Fitting a minibinder to a VanZ-like protein

This site on a bacterial VanZ-like domain-containing protein poses a problem of mixed chemistry. Its helices and loops are rich in oily side chains, but polar and charged groups lie among them. A binder has to cover the greasy surface without stranding those groups away from water and without a partner.

Target sequence: MRRAWPWIPVVLYLALIFHLSSLPDPLPELTIRLWDKGIHFAEYGSLGGLLLFALRSSGVAWRRALLLAIAGASLYGASDELHQAFVTGRSSDVRDWVADTIGGAVGAGLVAGALRLVGARASIHPAGGGG

Starting binder, 91 residues: LKGYIAAYLTLIYVHSPSKEERRRLRREIIRLAREAGLSEEEIRILEELFRFFEETRERHGPDSPYGRMALRFVANIAAFMLLMKEMLEQQ

Folding the sequences together gives this model.
Amino acid sequence: MRRAWPWIPVVLYLALIFHLSSLPDPLPELTIRLWDKGIHFAEYGSLGGLLLFALRSSGVAWRRALLLAIAGASLYGASDELHQAFVTGRSSDVRDWVADTIGGAVGAGLVAGALRLVGARASIHPAGGGG
Amino acid sequence: LKGYIAAYLTLIYVHSPSKEERRRLRREIIRLAREAGLSEEEIRILEELFRFFEETRERHGPDSPYGRMALRFVANIAAFMLLMKEMLEQQ
């Protein structure tokens, strides 16, 4: 259960987020700002899920893995918002960071739930001890 | 490995200005995704994402707010699907 290879997709996704955040954006109208919040939610939800999977694969206990995944997504989102302040044509928005944190929590929670259901099924329906 | 290559090609795809290059990349990404073990349901989702990207790009232009939003949305979701698949297959 303690494996380092699941961190490769996490690192690649962090790089993807950084790349996309480095692209210039025009000043958003209200509708586009709401759409942007949805993208942040999906983006950091994906990150939160990948983080949880990697942490669990590294042997981190469920509660700590969930907390660290949420904290990791939130901290990366905060650093990304700070980075965006230096990108021409982009602005930093605390509401983006809120979307990042909530998205990370939901994504991590969904992956945690899915993994626990698989584990619960194995416990309830052992393969006859031999399966 | 094929999922990682497909994820990289998807990043190239969303940034490519050439319609012919994007069509070629889409075909290769789908081929690699299928070889990486994505189900036909997952392939259909990828194809819908790419269709959404192309339609938004065509309607609003690649440098419009909607075009840039479509780029980010499609890149994130497609990359997540491909990277998660690699994560699960290497388990």

Nothing here has been tested at the bench; every structure and effect on binding is a model's prediction.

Each design is compared with the template, the best binder so far. Mutated residues belong to the binder, and the residues they touch belong to the target. The binder's fourth helix supplies most of the starting interface, and mutations lie there unless noted.

Problem: Are Met69 to Asn, Phe73 to Met and Phe80 to Ile together a gain or a loss? Met69 touches Ile32, Trp35 and Asp36, Phe73 meets Trp35 and Ile39, and Phe80 covers Ser46 and Leu50.

Solution: A predicted loss, with no reliable placement on the target. Removing two rings and a methionine may sacrifice too much oily surface, but no single mutation can be blamed.

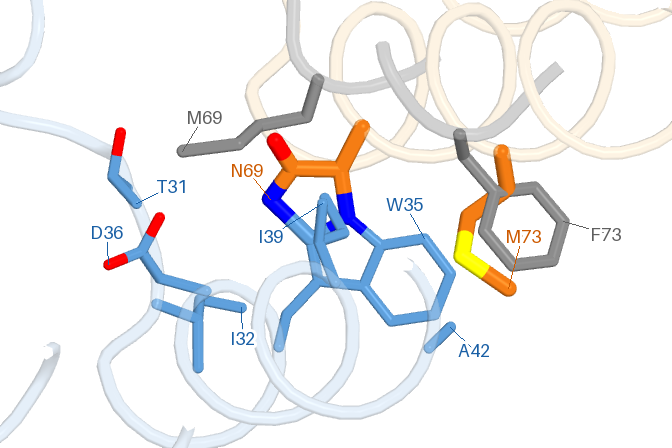
Met69 to Asn and Phe73 to Met near Trp35 and Ile39, with old side chains gray, new ones orange and target residues blue. In every panel, a dashed line is a polar contact in that particular model; only those that persist from model to model count as bonds in the text.

Problem: Should we prioritize Tyr4 to Phe, Met69 to Ser and Asn76 to His? Tyr4, in the first helix, rests on Ile8, Pro9 and Leu12. Met69 touches Ile32, Trp35 and Asp36, while Asn76 hydrogen-bonds to Tyr13 and Glu43.

Solution: No, predicted binding falls, and the docking is uncertain. Histidine may be too bulky for asparagine's place, though either accompanying mutation could be responsible.

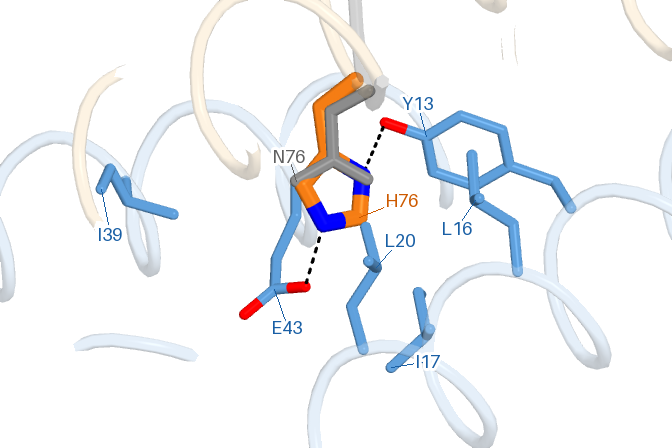
Asn76 to His beside the target's Tyr13 and Glu43.

Problem: What are Asn76 to Ser and Met84 to Phe likely to do? Asn76 bonds to Tyr13 and Glu43, and Met84 only grazes Leu50.

Solution: Likely enhance binding, and both enter the template. Ser76 gives up Glu43 but hydrogen-bonds to Tyr13 through its backbone, while Phe84 reaches Leu50, Phe53 and Val111. The ring plausibly fills an underused hydrophobic patch, although the two contributions cannot be separated.

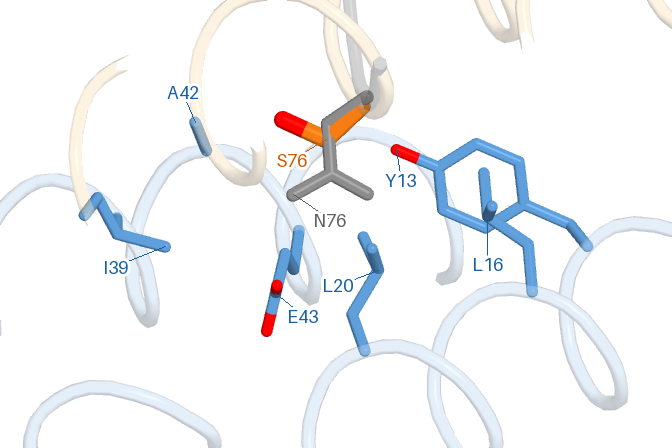
Asn76 to Ser near the target's Tyr13 and Glu43.

Problem: Is Met69 to Asn favourable on its own? The methionine now lies against Ile32, Trp35 and Ile39.

Solution: Predicted binding looks unchanged, so the template stays. Asparagine keeps Trp35 and Ile39 and lets go of Ile32, suggesting that methionine's extra reach is worth little.

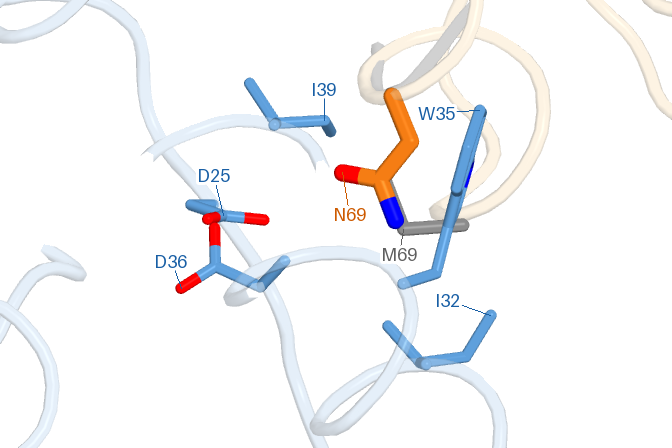
Met69 to Asn among the target's Ile32, Trp35 and Ile39.

Problem: Is Arg68 to Phe, together with Met69 to Asn, a gain or a loss? Arg68 leans on Pro24 and Pro26 in a target loop, and Met69 on Ile32, Trp35 and Ile39.

Solution: A predicted gain, and both are kept. Phe68 spreads along Leu23, Pro24, Asp25 and Pro26, Asn69 holds Trp35 and Ile39, and the binder's Arg72 forms a salt bridge with Asp36. Since Asn69 alone was neutral, Phe68 is the likelier cause, perhaps because an uncharged, hydrophobic group suits this proline-rich loop.

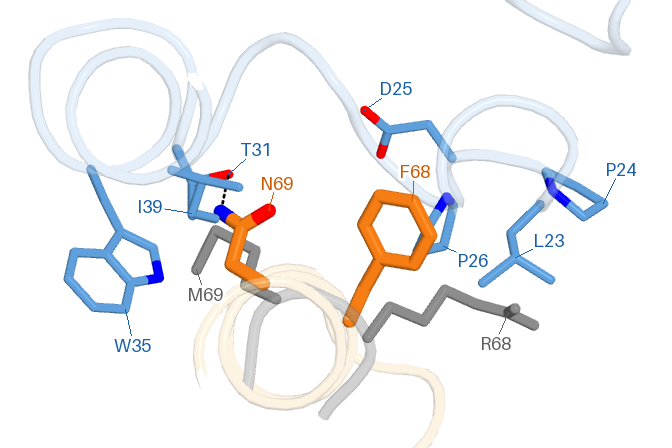
Arg68 to Phe and Met69 to Asn by the target's Pro24, Pro26 and Trp35.

Problem: Should we prioritize Asn69 to Tyr with Leu83 to Trp? Asn69 contacts Trp35 and Ile39, and Leu83 contacts Leu12 and Tyr13.

Solution: No, predicted binding falls steeply, and no dependable complex emerges. Both replacements are much larger, so either might push the helix off the target.

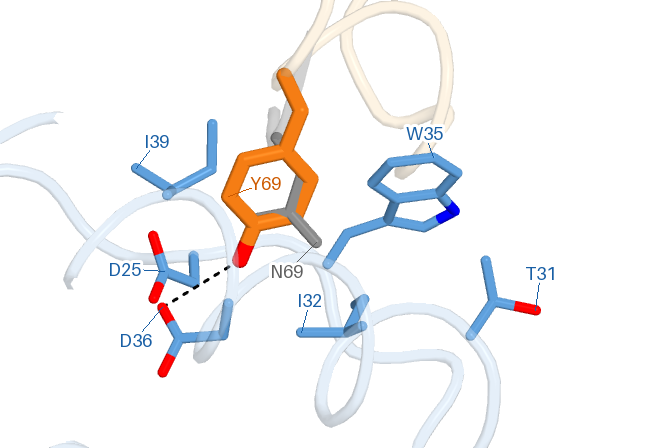
Asn69 to Tyr near the target's Trp35 and Ile39.

Problem: What is Phe84 to Tyr likely to do? The ring currently sits on Leu50 and Phe53.

Solution: Likely nothing, and Phe84 stays. Tyrosine keeps these neighbours and touches Val111, so the patch appears to accept a hydroxyl without rewarding it.

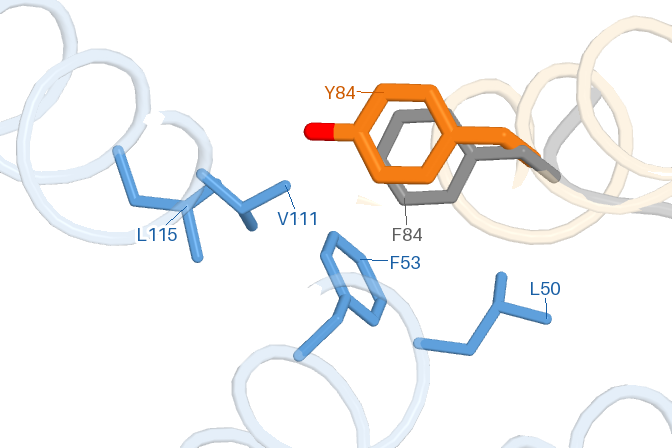
Phe84 to Tyr against the target's Leu50, Phe53 and Val111.

Problem: Is Phe68 to Ile favourable or unfavourable? Phe68 lines the target loop from Leu23 to Pro26.

Solution: Neither, by prediction, so the template stands. Isoleucine only brushes the loop, but the binder's Pro65 regains Pro26 and Ile32, and its Tyr66 regains Ile32. Those contacts may compensate; the ring itself seems replaceable.

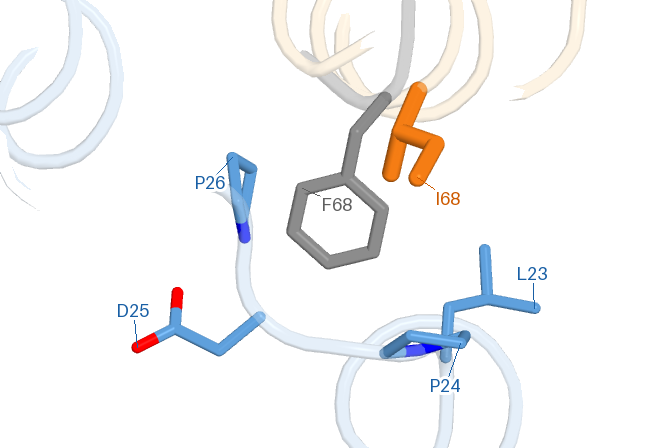
Phe68 to Ile beside the target's Leu23, Pro24 and Pro26.

Problem: Is Phe80 to Tyr a gain or a loss? Phe80 lies against a target helix at Ser46 and Leu50.

Solution: A large predicted loss, leaving no trustworthy binding arrangement. The only addition is a hydroxyl, which probably finds too little room or is buried without a partner. The same substitution was harmless at position 84, so the surroundings evidently matter.

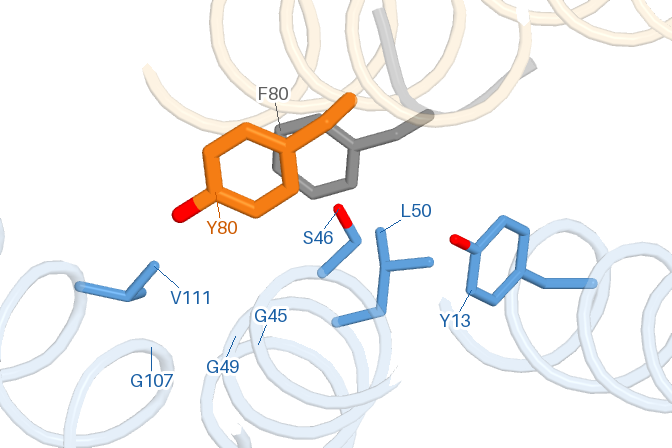
Phe80 to Tyr near the target's Tyr13, Ser46 and Leu50.

Problem: Should we prioritize Ile77 to Gln? The isoleucine makes only glancing contact with Ala42.

Solution: Yes, predicted binding rises, and Gln77 joins the template. It settles against Ala42 and hydrogen-bonds to both that residue's backbone and Ser46. An amide can donate and accept hydrogen bonds, so it likely satisfies polar groups that isoleucine could not.

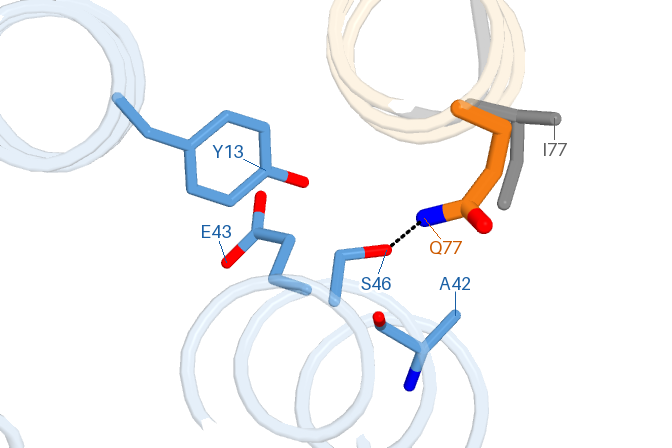
Ile77 to Gln beside the target's Ala42 and Ser46.

Problem: What is Ser76 to Pro likely to do? Ser76 makes the backbone hydrogen bond to Tyr13.

Solution: Likely diminish binding sharply, and the model cannot settle on a placement. Proline lacks a backbone NH and tends to kink helices, so it probably distorts the main binding helix.

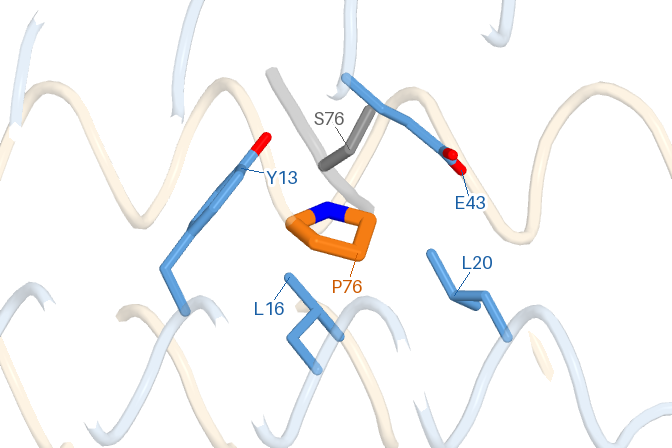
Ser76 to Pro near the target's Tyr13, with the variant laid onto the earlier design's pose.

Problem: Is Tyr66 to Glu favourable or unfavourable? Tyr66 now touches Leu34 in a target loop.

Solution: It looks neutral in the prediction and is not adopted. Glutamate still meets Leu34, presumably through its carbon stem, so this contact seems not to need a ring.

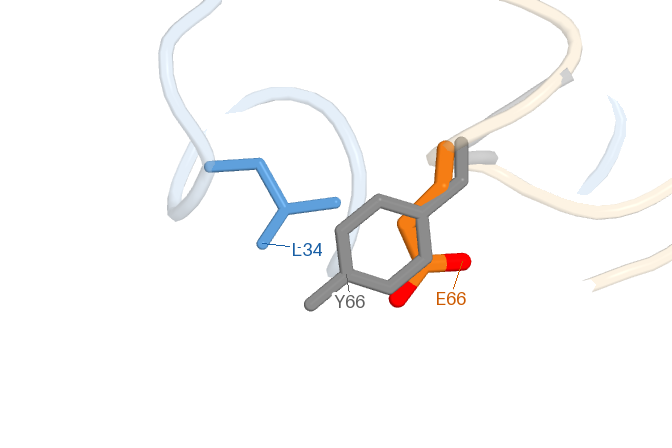
Tyr66 to Glu beside the target's Leu34.

Problem: Are Leu1 to Gly, Ala79 to Val and Gln90 to Asn a gain or a loss? Leu1, at the binder's tip, has no consistent partner. Ala79 skims Tyr13 and Leu16, and Gln90 skims Trp5.

Solution: A large predicted gain, and all three carry forward. Val79 nestles against Tyr13 and Leu16, Asn90 rests on Trp5, and Gly1 still has no steady contact. The binder's Leu11 also picks up Leu16, and its Leu83 picks up Pro9. Closer packing could help, but the credit cannot be divided.

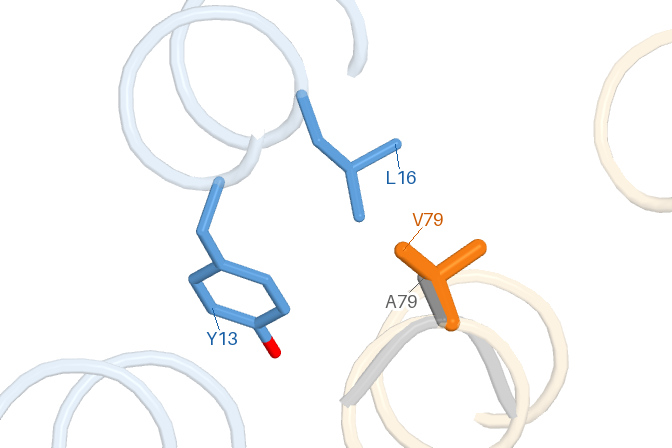
Ala79 to Val beside the target's Tyr13 and Leu16.

Problem: Should we prioritize Phe68 to Arg with Ser76 to Phe? Phe68 now touches Leu23 through Pro26, Thr31 and Arg90, while Ser76 bonds to Tyr13.

Solution: No, predicted binding falls heavily. Arg68 hardly reaches the loop. Phe76 contacts Tyr13, Leu16, Ile17, Leu20 and Glu43, but the backbone hydrogen bond is gone. Either could be at fault: arginine may be repelled by the target's Arg90, and the new ring may crowd the interface or screen Glu43 from water.

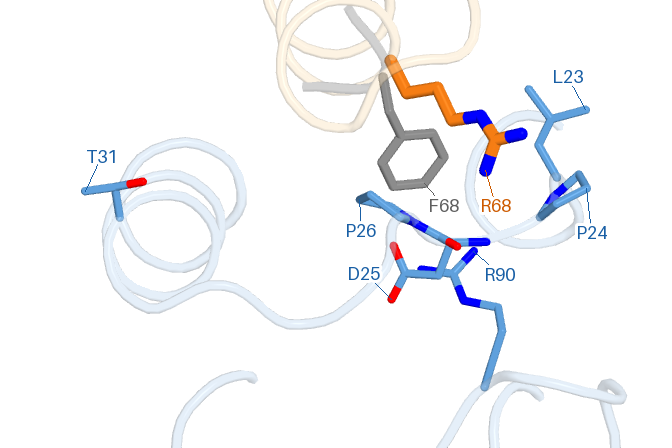
Phe68 to Arg near the target's Pro24, Pro26 and Arg90.

Problem: What are Val79 to Ala and Asn90 to Ala likely to do? Val79 sits on Tyr13 and Leu16, and Asn90 on Trp5.

Solution: Likely nothing to binding, and the template stays. Ala79 loosens against its neighbours, while Ala90 still meets Trp5. Neither Val79 nor Asn90 therefore seems essential, and the contacts leave the earlier large gain unexplained.

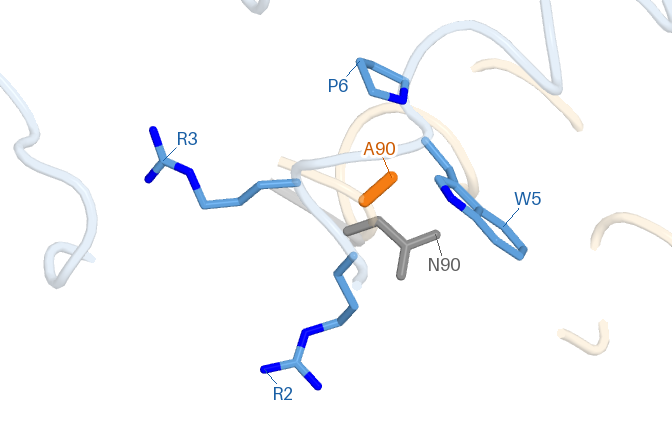
Asn90 to Ala near the target's Trp5.

Problem: Is His15 to Arg with Leu71 to Arg favourable or unfavourable? His15, in the first helix, hydrogen-bonds to His19 and touches Leu23. Leu71 lightly contacts Leu20 and Leu23.

Solution: Unfavourable, by prediction. Arg15 lies against His19 without the hydrogen bond, and Arg71 just grazes Leu23. The cost may come from that missing bond, from placing charges beside leucines, or both.

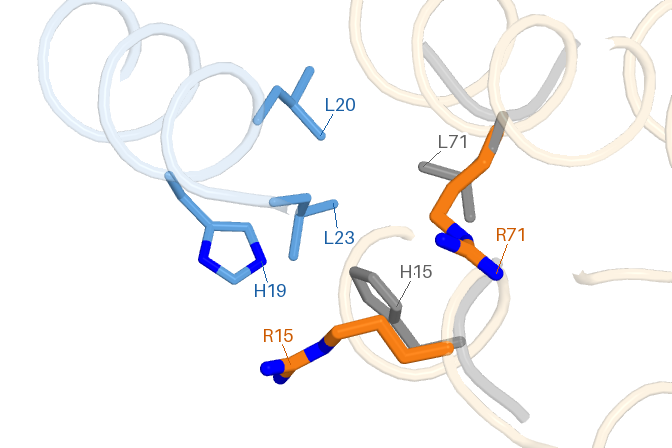
His15 to Arg and Leu71 to Arg near the target's His19, Leu20 and Leu23.

Problem: Are Tyr66 to Phe and Leu83 to Phe a gain or a loss? Tyr66 touches Leu34, and Leu83 touches Pro9, Leu12 and Tyr13.

Solution: Seemingly a wash for predicted binding, so neither is kept. Phe66 holds Leu34 and Phe83 adds Leu50, but the binder's Tyr4, Met87 and Leu88 lose Ile8, Ala54 and Phe53, respectively. The larger ring may simply redistribute the packing.

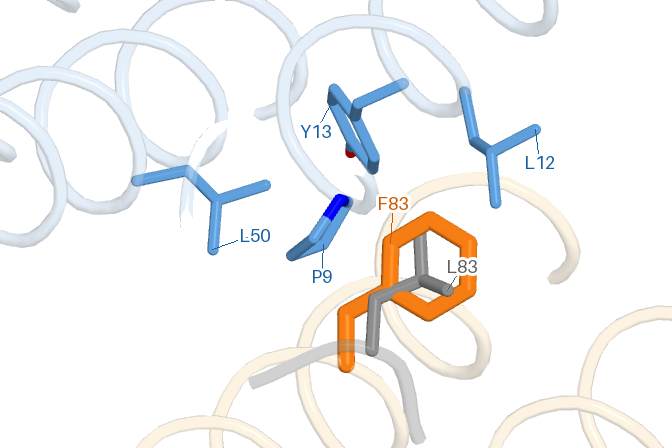
Leu83 to Phe among the target's Pro9, Leu12, Tyr13 and Leu50.

Problem: Should we prioritize Phe73 to Ile with Asn90 to Ala? Phe73 now rests on Ala42, and Asn90 on Trp5.

Solution: No particular reason to; predicted binding is about the same. Ile73 contacts Ile39 instead, and Ala90 only brushes Trp5. Position 73 seems able to trade one hydrophobic contact for another.

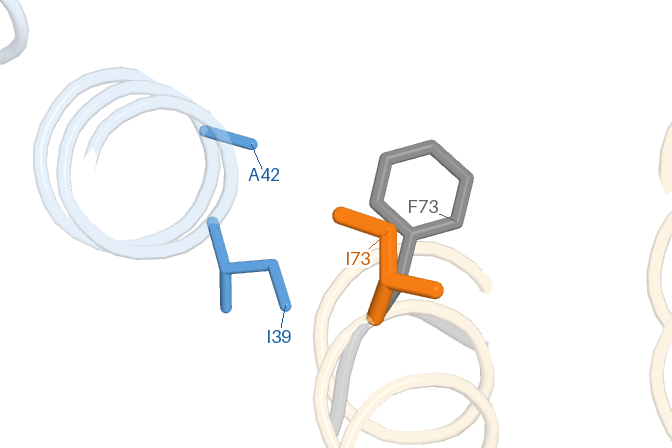
Phe73 to Ile near the target's Ile39 and Ala42.

The best design is the last template, carrying Leu1 to Gly, Arg68 to Phe, Met69 to Asn, Asn76 to Ser, Ile77 to Gln, Ala79 to Val, Met84 to Phe and Gln90 to Asn. It is predicted to bind far better than the starting binder, with a confidently modelled interface.

Final sequence: GKGYIAAYLTLIYVHSPSKEERRRLRREIIRLAREAGLSEEEIRILEELFRFFEETRERHGPDSPYGFNALRFVASQAVFMLLFKEMLENQ

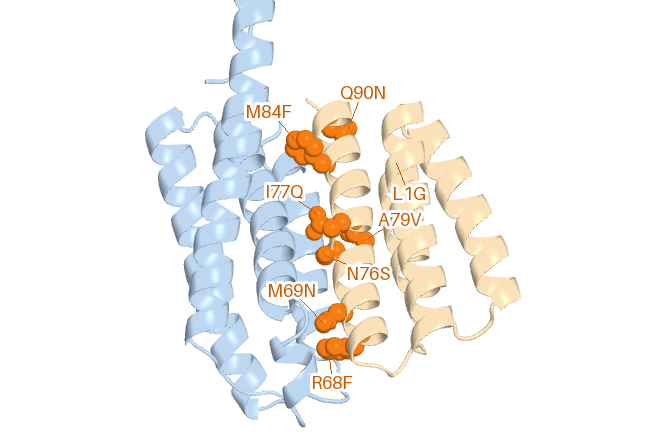
The whole final complex, with the target pale blue, the binder pale orange and side chains that differ from the start as orange spheres.

For this target, the predictions favor a long, unbroken helix with a hydrophobic face. On the binder, that means phenylalanine at 80 against Tyr13, Ser46 and Leu50, an aromatic ring at 84 over Leu50, Phe53 and Val111, and leucine or phenylalanine at 83, with Met87 extending the patch. At 68, phenylalanine or isoleucine suits the target's proline-rich loop.

The favored polar contacts are specific: the binder's Gln77 to Ala42 and Ser46, the backbone of its small Ser76 to Tyr13, and its His15 to His19. Arg72 pairs with the target's Asp36, though it was never varied. Binder positions 66, 73, 79 and 90 allow some freedom.

The clearest things to avoid are proline at 76 and tyrosine at 80. Bulky rings at 76, arginine at 15, 68 or 71, and Tyr69 with Trp83 also look risky, though these appear only in combination with other mutations.